# Side-chain recognition between a minibinder and a HicB family antitoxin

The target, a bacterial HicB family antitoxin: MKRSELKVKAARYTKIVEWSDEDGCFVGSAPPLIGECCHGKDEAKVYAALCRIVEEWIEILERDGSKLPEPLAGKKFSGKFVLRVEPALHRRLAAKALAAGESLNSFCVKTLCKA

The starting minibinder, 94 residues long: NSEEKYKGLSPEERKEEQRKFYERLKKIGKELEELLSQKIPEKIKELVEKALEKVERIRSRVSEIVSEYAEFKIERLEKEVKKLKKVVEELKAQ

The site has two parts. A target helix presents Arg52, Ile53, Glu56, Trp57 and Ile60, with the binder's N-terminal loop alongside. Target strands carrying Cys25, Val27 and Cys37 to His39, bordered by the acidic loop residues Glu22, Asp23 and Glu36, receive the binder's helix 3 and the end of helix 2.

All structures and effects here are computed, so prediction rather than assay decides each outcome. Each variant of the binder is compared with the parent sequence, the best design up to that point.

## The N-terminal loop and the flank of helix 3

Under Lys7Arg/Glu68Gly, predicted affinity for the target goes up. The binder's Lys7 sits near the like charge of target Arg52, whereas arginine lies against target Ile53 and forms a salt bridge with target Glu56. Binder position 68, in helix 3, only grazes the target with either residue. The salt bridge is a plausible source of the gain, though this variant does not separate the edits. Both enter the parent sequence.

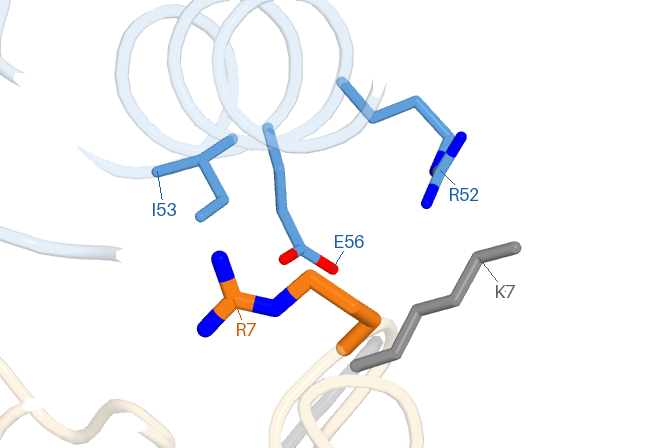
Lys7Arg beside target Arg52, Ile53 and Glu56, with the old side chain gray, the new one orange and target residues blue. Throughout, dashed lines are the polar contacts of just the one model drawn; the description keeps to bonds found in a majority of the models.

For the Arg76His variant, the computed affinity holds roughly steady, and the parent sequence stays. In helix 3, binder Arg76 pairs with target Asp23 and hydrogen-bonds to the backbone of target Glu22. Histidine keeps no lasting contact, which suggests that these bonds add little overall.

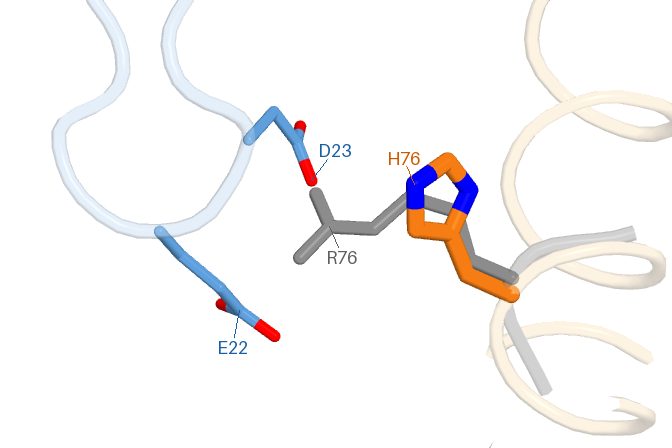
Arg76His with target Glu22 and Asp23.

In our computational screen, Arg7Ile/Lys54His is predicted to leave binding about unchanged, and is not kept. Isoleucine gives up the salt bridge but rests against target Arg52 and Ile53, while His54 in binder helix 2 just brushes target Glu22. Nonpolar packing may compensate, as may new hydrogen bonds from binder Glu3 to target His39.

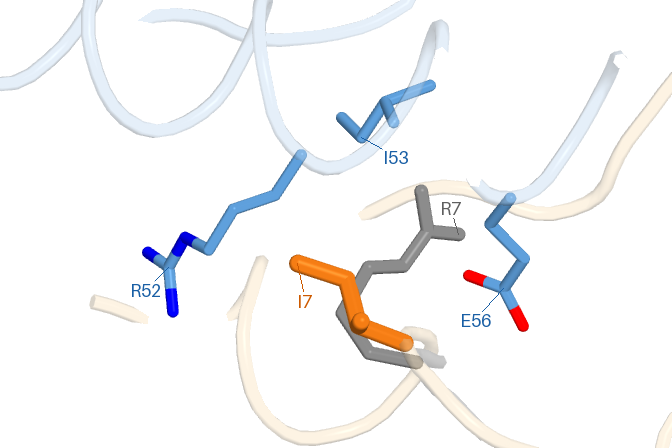
Arg7Ile with target Arg52, Ile53 and Glu56.

Binding after Arg7His/Arg61His is predicted to be weaker. Binder His7 scarcely reaches the target helix, although His61 in helix 2 gains packing and a backbone hydrogen bond at target Glu36. Salt bridges from binder Glu4 to target Arg52 and binder Lys73 to target Glu22 also disappear. The losses apparently outweigh the gain, and neither edit is retained.

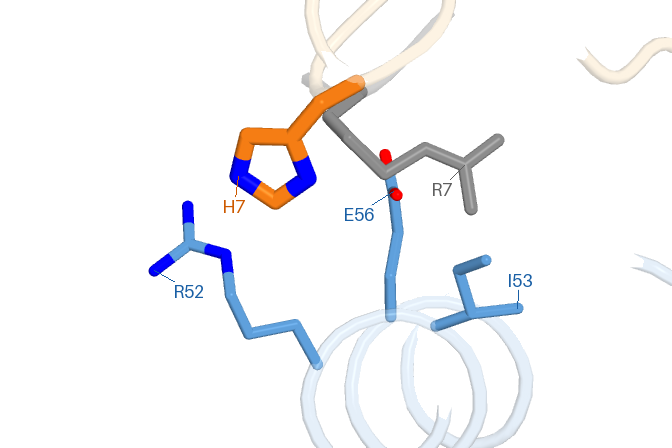
Arg7His with target Arg52, Ile53 and Glu56.

Should Arg7Glu be made, recognition of the target is expected to continue much as before. The reversed charge switches partners from target Glu56 to target Arg52, which loses its bridge to binder Glu4. Binder Glu3 also gains contact with target His39, and binder Glu64 with target Ile34. This mixed-charge surface seems able to accommodate either sign. The parent sequence keeps arginine.

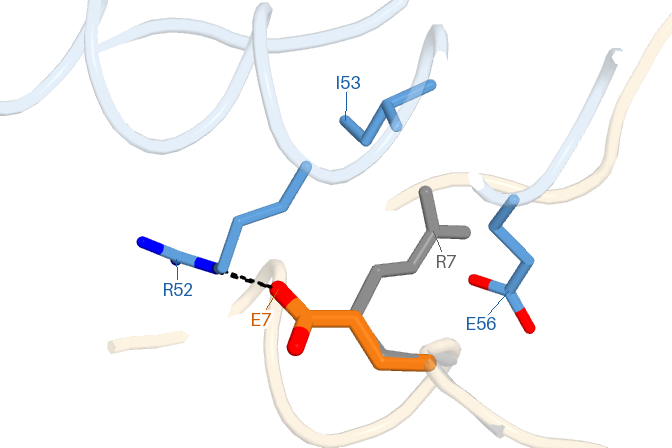
Arg7Glu with target Arg52, Ile53 and Glu56.

## Aromatic side chains and loop contacts

Per the model, Tyr6Ala/Arg76Tyr probably lowers affinity sharply, and the pair is dropped. No reliable bound arrangement emerges. Binder Tyr6 only skims target Glu56, and position 76 has already tolerated histidine, so the old contacts do not explain so large a loss.

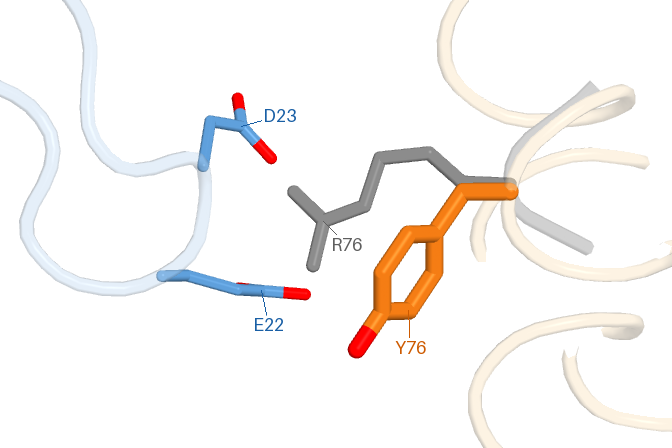
Arg76Tyr with target Glu22 and Asp23.

Under Glu4Tyr/Phe72Gln, modelled affinity goes down. The ring of binder Phe72, in helix 3, covers target Asp23, Cys25 and His39, whereas glutamine offers only a hydrogen bond to that histidine. Binder Tyr4 trades the bridge to target Arg52 for packing against target Glu56. The binder shifts, gaining contact with target Trp57 and Ile60 while its Tyr69 leaves target Cys37 and Cys38. Either edit could be responsible, and neither is kept.

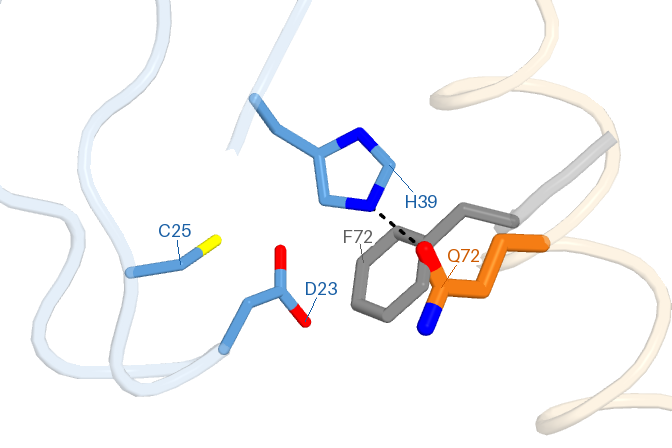
Phe72Gln with target Asp23, Cys25 and His39.

For the Arg7Lys/Phe72Glu variant, predicted affinity declines steeply, and the parent sequence stands. The binder cannot be placed with confidence. Glutamate would put a negative charge where the ring meets target Asp23, a likely penalty, but the loss of binder Arg7 may contribute too.

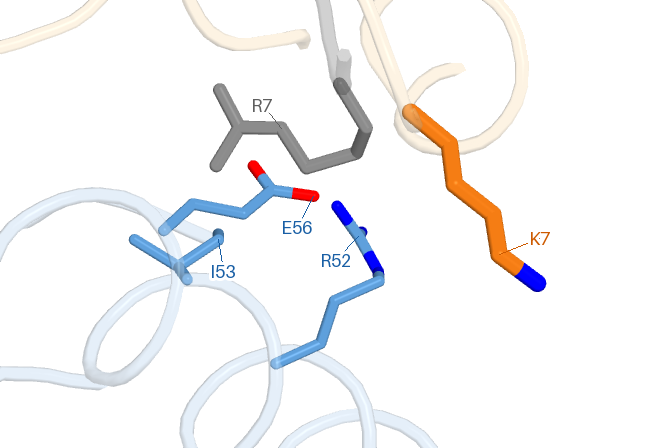
Arg7Lys with target Arg52, Ile53 and Glu56.

In our screen, Gly8Asn/Leu9Tyr is predicted to weaken binding, and is set aside. The backbone of binder Gly8 hydrogen-bonds to target Glu56, which binder Leu9 lightly touches. Neither replacement holds a contact. Glycine may permit a loop shape that presents this backbone, though the bulkier tyrosine could also disturb it.

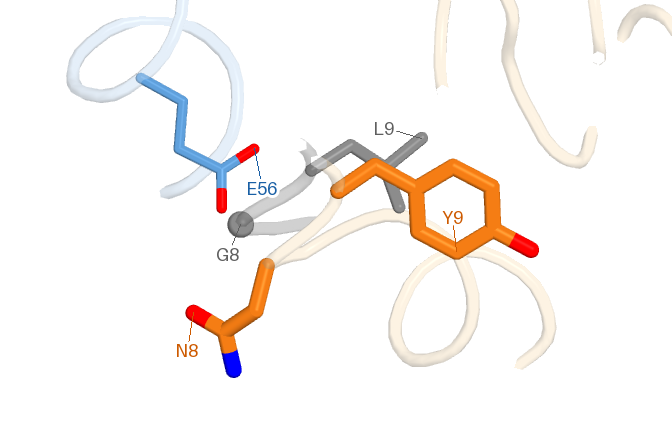
Gly8Asn/Leu9Tyr with target Glu56.

Binding after Arg7Lys alone is computed to be weaker, so arginine stays. Lysine leaves target Ile53 and Glu56 to lie against the positive target Arg52, and binder Glu4 loses its bridge there. With the edit isolated, positive charge is evidently not enough. Arginine's longer reach and flat guanidinium group probably suit the glutamate better.

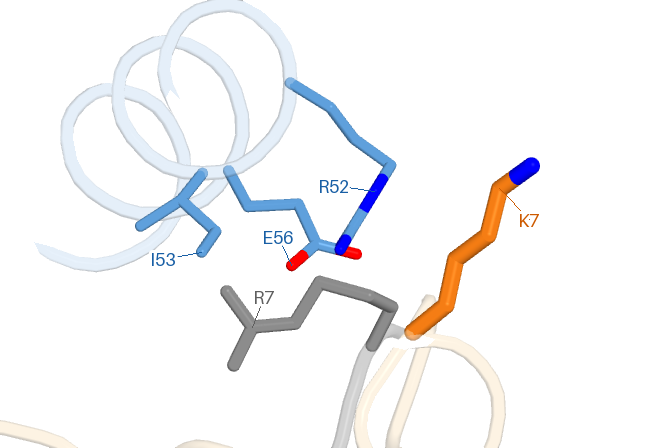
Arg7Lys beside target Arg52, Ile53 and Glu56.

## The acidic loops and neighbouring strands

Should Arg61Ser/Lys73Gly be made, recognition is expected to deteriorate severely. No dependable complex is predicted, and the edits are discarded. Binder Arg61 makes only glancing contact with target Gly35 and Glu36, but binder Lys73 bridges target Glu22 and Asp23. Glycine cannot supply that pairing and may loosen helix 3, although the serine's share is unknown.

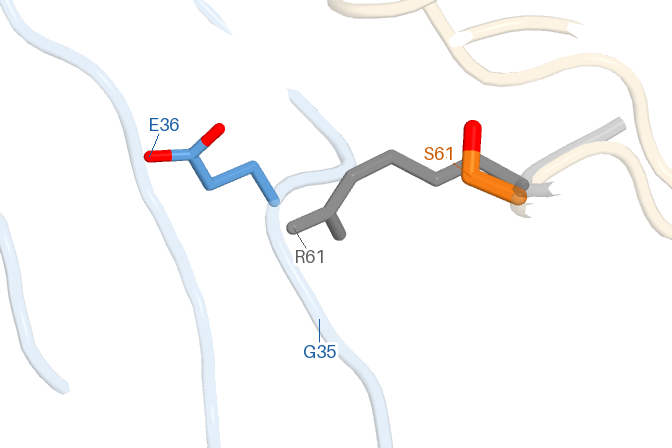
Arg61Ser, laid onto the parent sequence's pose, with target Gly35 and Glu36.

Per the model, Arg76Ala/Lys83Glu probably boosts affinity. Alanine surrenders the bonds to target Glu22 and Asp23, while binder Lys73 now packs against that aspartate. Position 83, farther along helix 3, has no stable contact before or after. Removing arginine may give the lysine room, but the contacts explain the gain only in part. Both edits join the parent sequence.

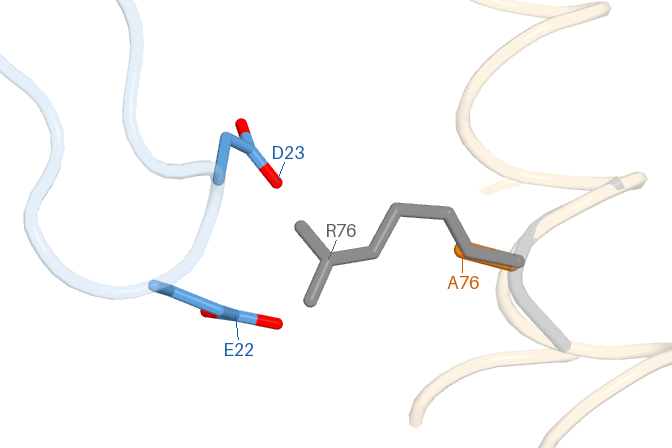
Arg76Ala with target Glu22 and Asp23.

Under Tyr69Val/Lys73Arg, predicted affinity falls a long way. Binder Tyr69 lies across target Val27 and Glu36 to His39 and hydrogen-bonds to target Asp23. Valine keeps those packing partners but loses the aspartate. Binder Arg73 bridges target Asp23 and Glu36, abandoning target Glu22. The binder shifts, and its Glu4 and Arg7 lose contact with target Arg52. The original pair may set the docking position, and it is retained.

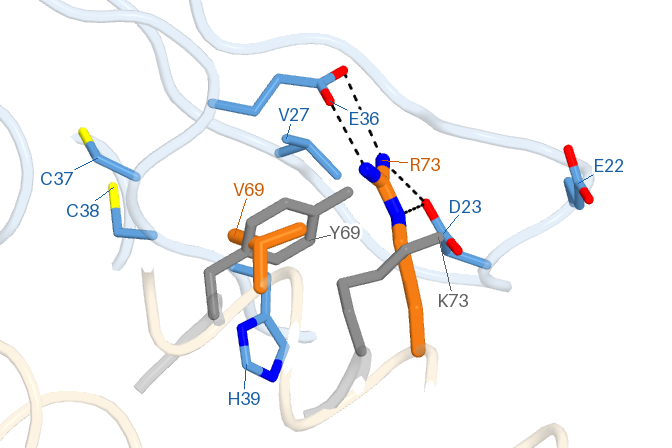
Tyr69Val/Lys73Arg with target Glu22, Asp23, Val27 and Glu36 to His39.

## The end of helix 2 and the target helix

For the Ser63Pro variant, computed affinity improves. Binder Ser63, near the end of helix 2, has no persistent contact, and proline only grazes target Trp57. Nearby, binder Arg61 gains a hydrogen bond to the backbone of target Glu36, and binder Ile65 moves from target Trp57 to Cys37. Binder Tyr69 and Lys73 lose packing against target Asp23 but keep their polar bonds to it. Proline restricts the backbone, so it plausibly acts by positioning its neighbours. It enters the parent sequence.

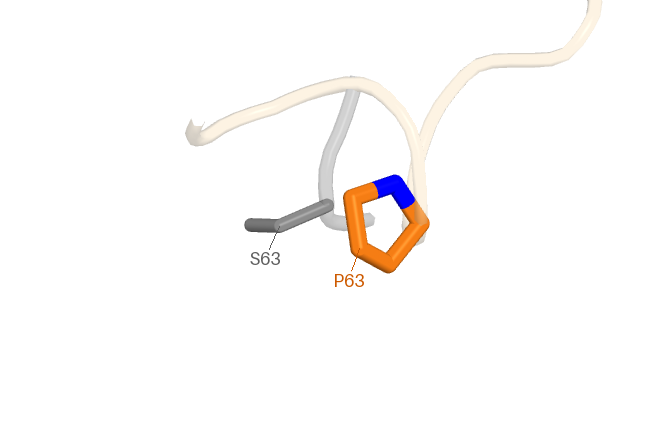
Ser63Pro, with no target residue close enough to be drawn.

In our screen, Arg7Lys/Pro63Met is predicted to weaken binding greatly, and is not adopted. Lysine again sits by target Arg52, whose bridge to binder Glu4 breaks. Methionine finds no partner, and binder Ile65 leaves target Cys37. A new salt bridge from binder Arg61 to target Glu36 apparently cannot offset the combined loss of arginine and proline.

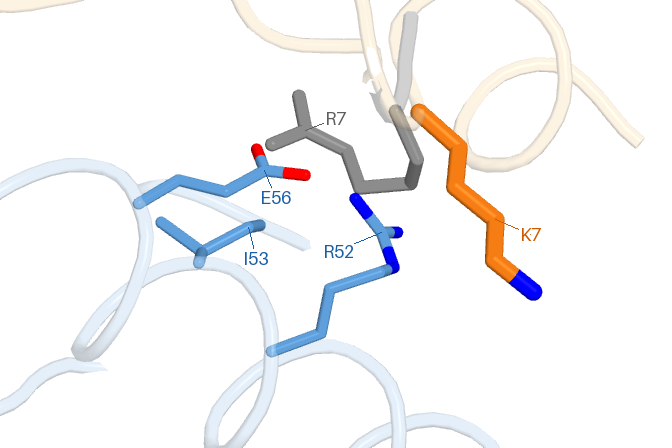
Arg7Lys with target Arg52, Ile53 and Glu56.

Binding after Glu4Gln/Arg7Asp is predicted to be much weaker, leaving the parent sequence unchanged. Neutral Gln4 in the binder releases target Arg52. Aspartate takes over that bridge but makes none of arginine's contacts with target Ile53 and Glu56. Glutamate made a similar exchange without penalty in an earlier parent sequence, so aspartate's shorter reach, the glutamine or the changed background may matter.

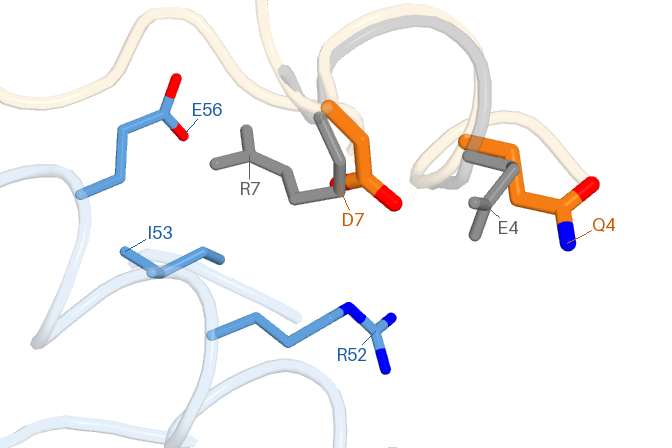
Glu4Gln/Arg7Asp with target Arg52, Ile53 and Glu56.

## The patch around target Cys25 and His39

Should Arg14Met/Phe72Ser be made, recognition is expected to deteriorate markedly. In binder helix 1, methionine preserves arginine's packing against target Ile60. Serine, however, hardly reaches target His39 and loses target Asp23 and Cys25, while binder Arg61 and Ile65 shed contacts along target Gly35 to Cys37. The missing ring is the likelier cause, though it is not isolated. Neither edit is kept.

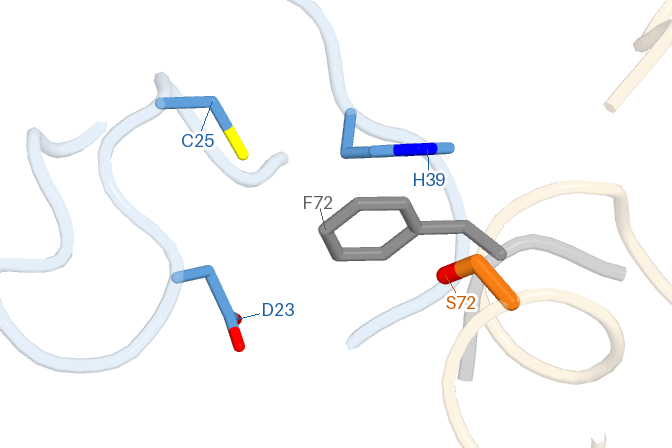
Phe72Ser with target Asp23, Cys25 and His39.

Per the model, Phe72Lys/Lys73Leu probably lowers affinity drastically, and the parent sequence stands. No trustworthy placement is found. A flexible, charged chain replaces the ring against target Cys25 and His39, and leucine cannot form salt bridges with target Glu22 and Asp23. Nonpolar bulk and positive charge apparently cannot trade places here.

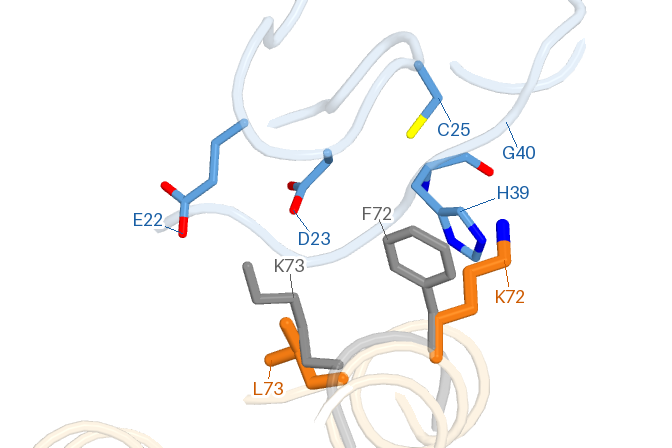
Phe72Lys/Lys73Leu, laid onto the parent sequence's pose, with target Glu22, Asp23, Cys25, His39 and Gly40.

## The whole interface

The best design carries Lys7Arg/Ser63Pro/Glu68Gly/Arg76Ala/Lys83Glu. Its interface is modelled with confidence, and its predicted binding ranks far above that of the start.

Its sequence: NSEEKYRGLSPEERKEEQRKFYERLKKIGKELEELLSQKIPEKIKELVEKALEKVERIRSRVPEIVSGYAEFKIEALEKEVKELKKVVEELKAQ

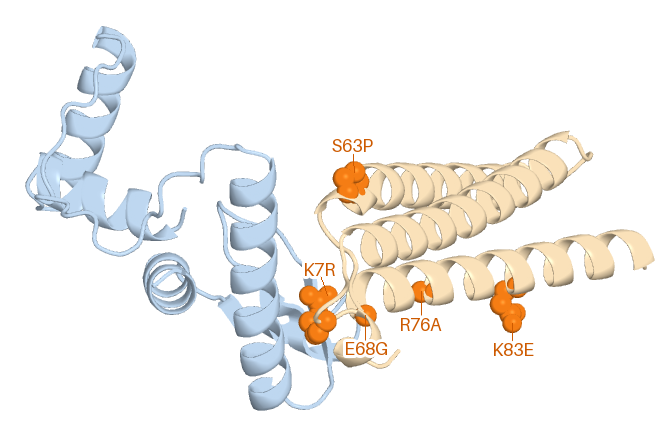
The final complex, with the target pale blue, the binder pale orange and side chains that differ from the start as orange spheres.

At the target's strands and acidic loops, the predictions favor binder Tyr69 for broad packing and a hydrogen bond to target Asp23, Phe72 for aromatic cover, and Lys73 for charge pairing. Every variant that replaces one of them fares worse, though always alongside a second edit. Proline at binder position 63 appears to help the neighbouring Arg61 and nonpolar Ile65 meet the target, while position 76 needs no salt bridge.

At the target helix, the predictions favor arginine at binder position 7, combining packing with a bridge to target Glu56. Binder Gly8 bonds to the same glutamate, and binder Glu4 pairs with target Arg52. Glutamate or isoleucine also appears tolerable at position 7. The predictions argue against lysine there and, less directly, against small or polar residues at binder position 72, losing the ring at 69, removing the charge at 73, or adding bulk at 8 and 9.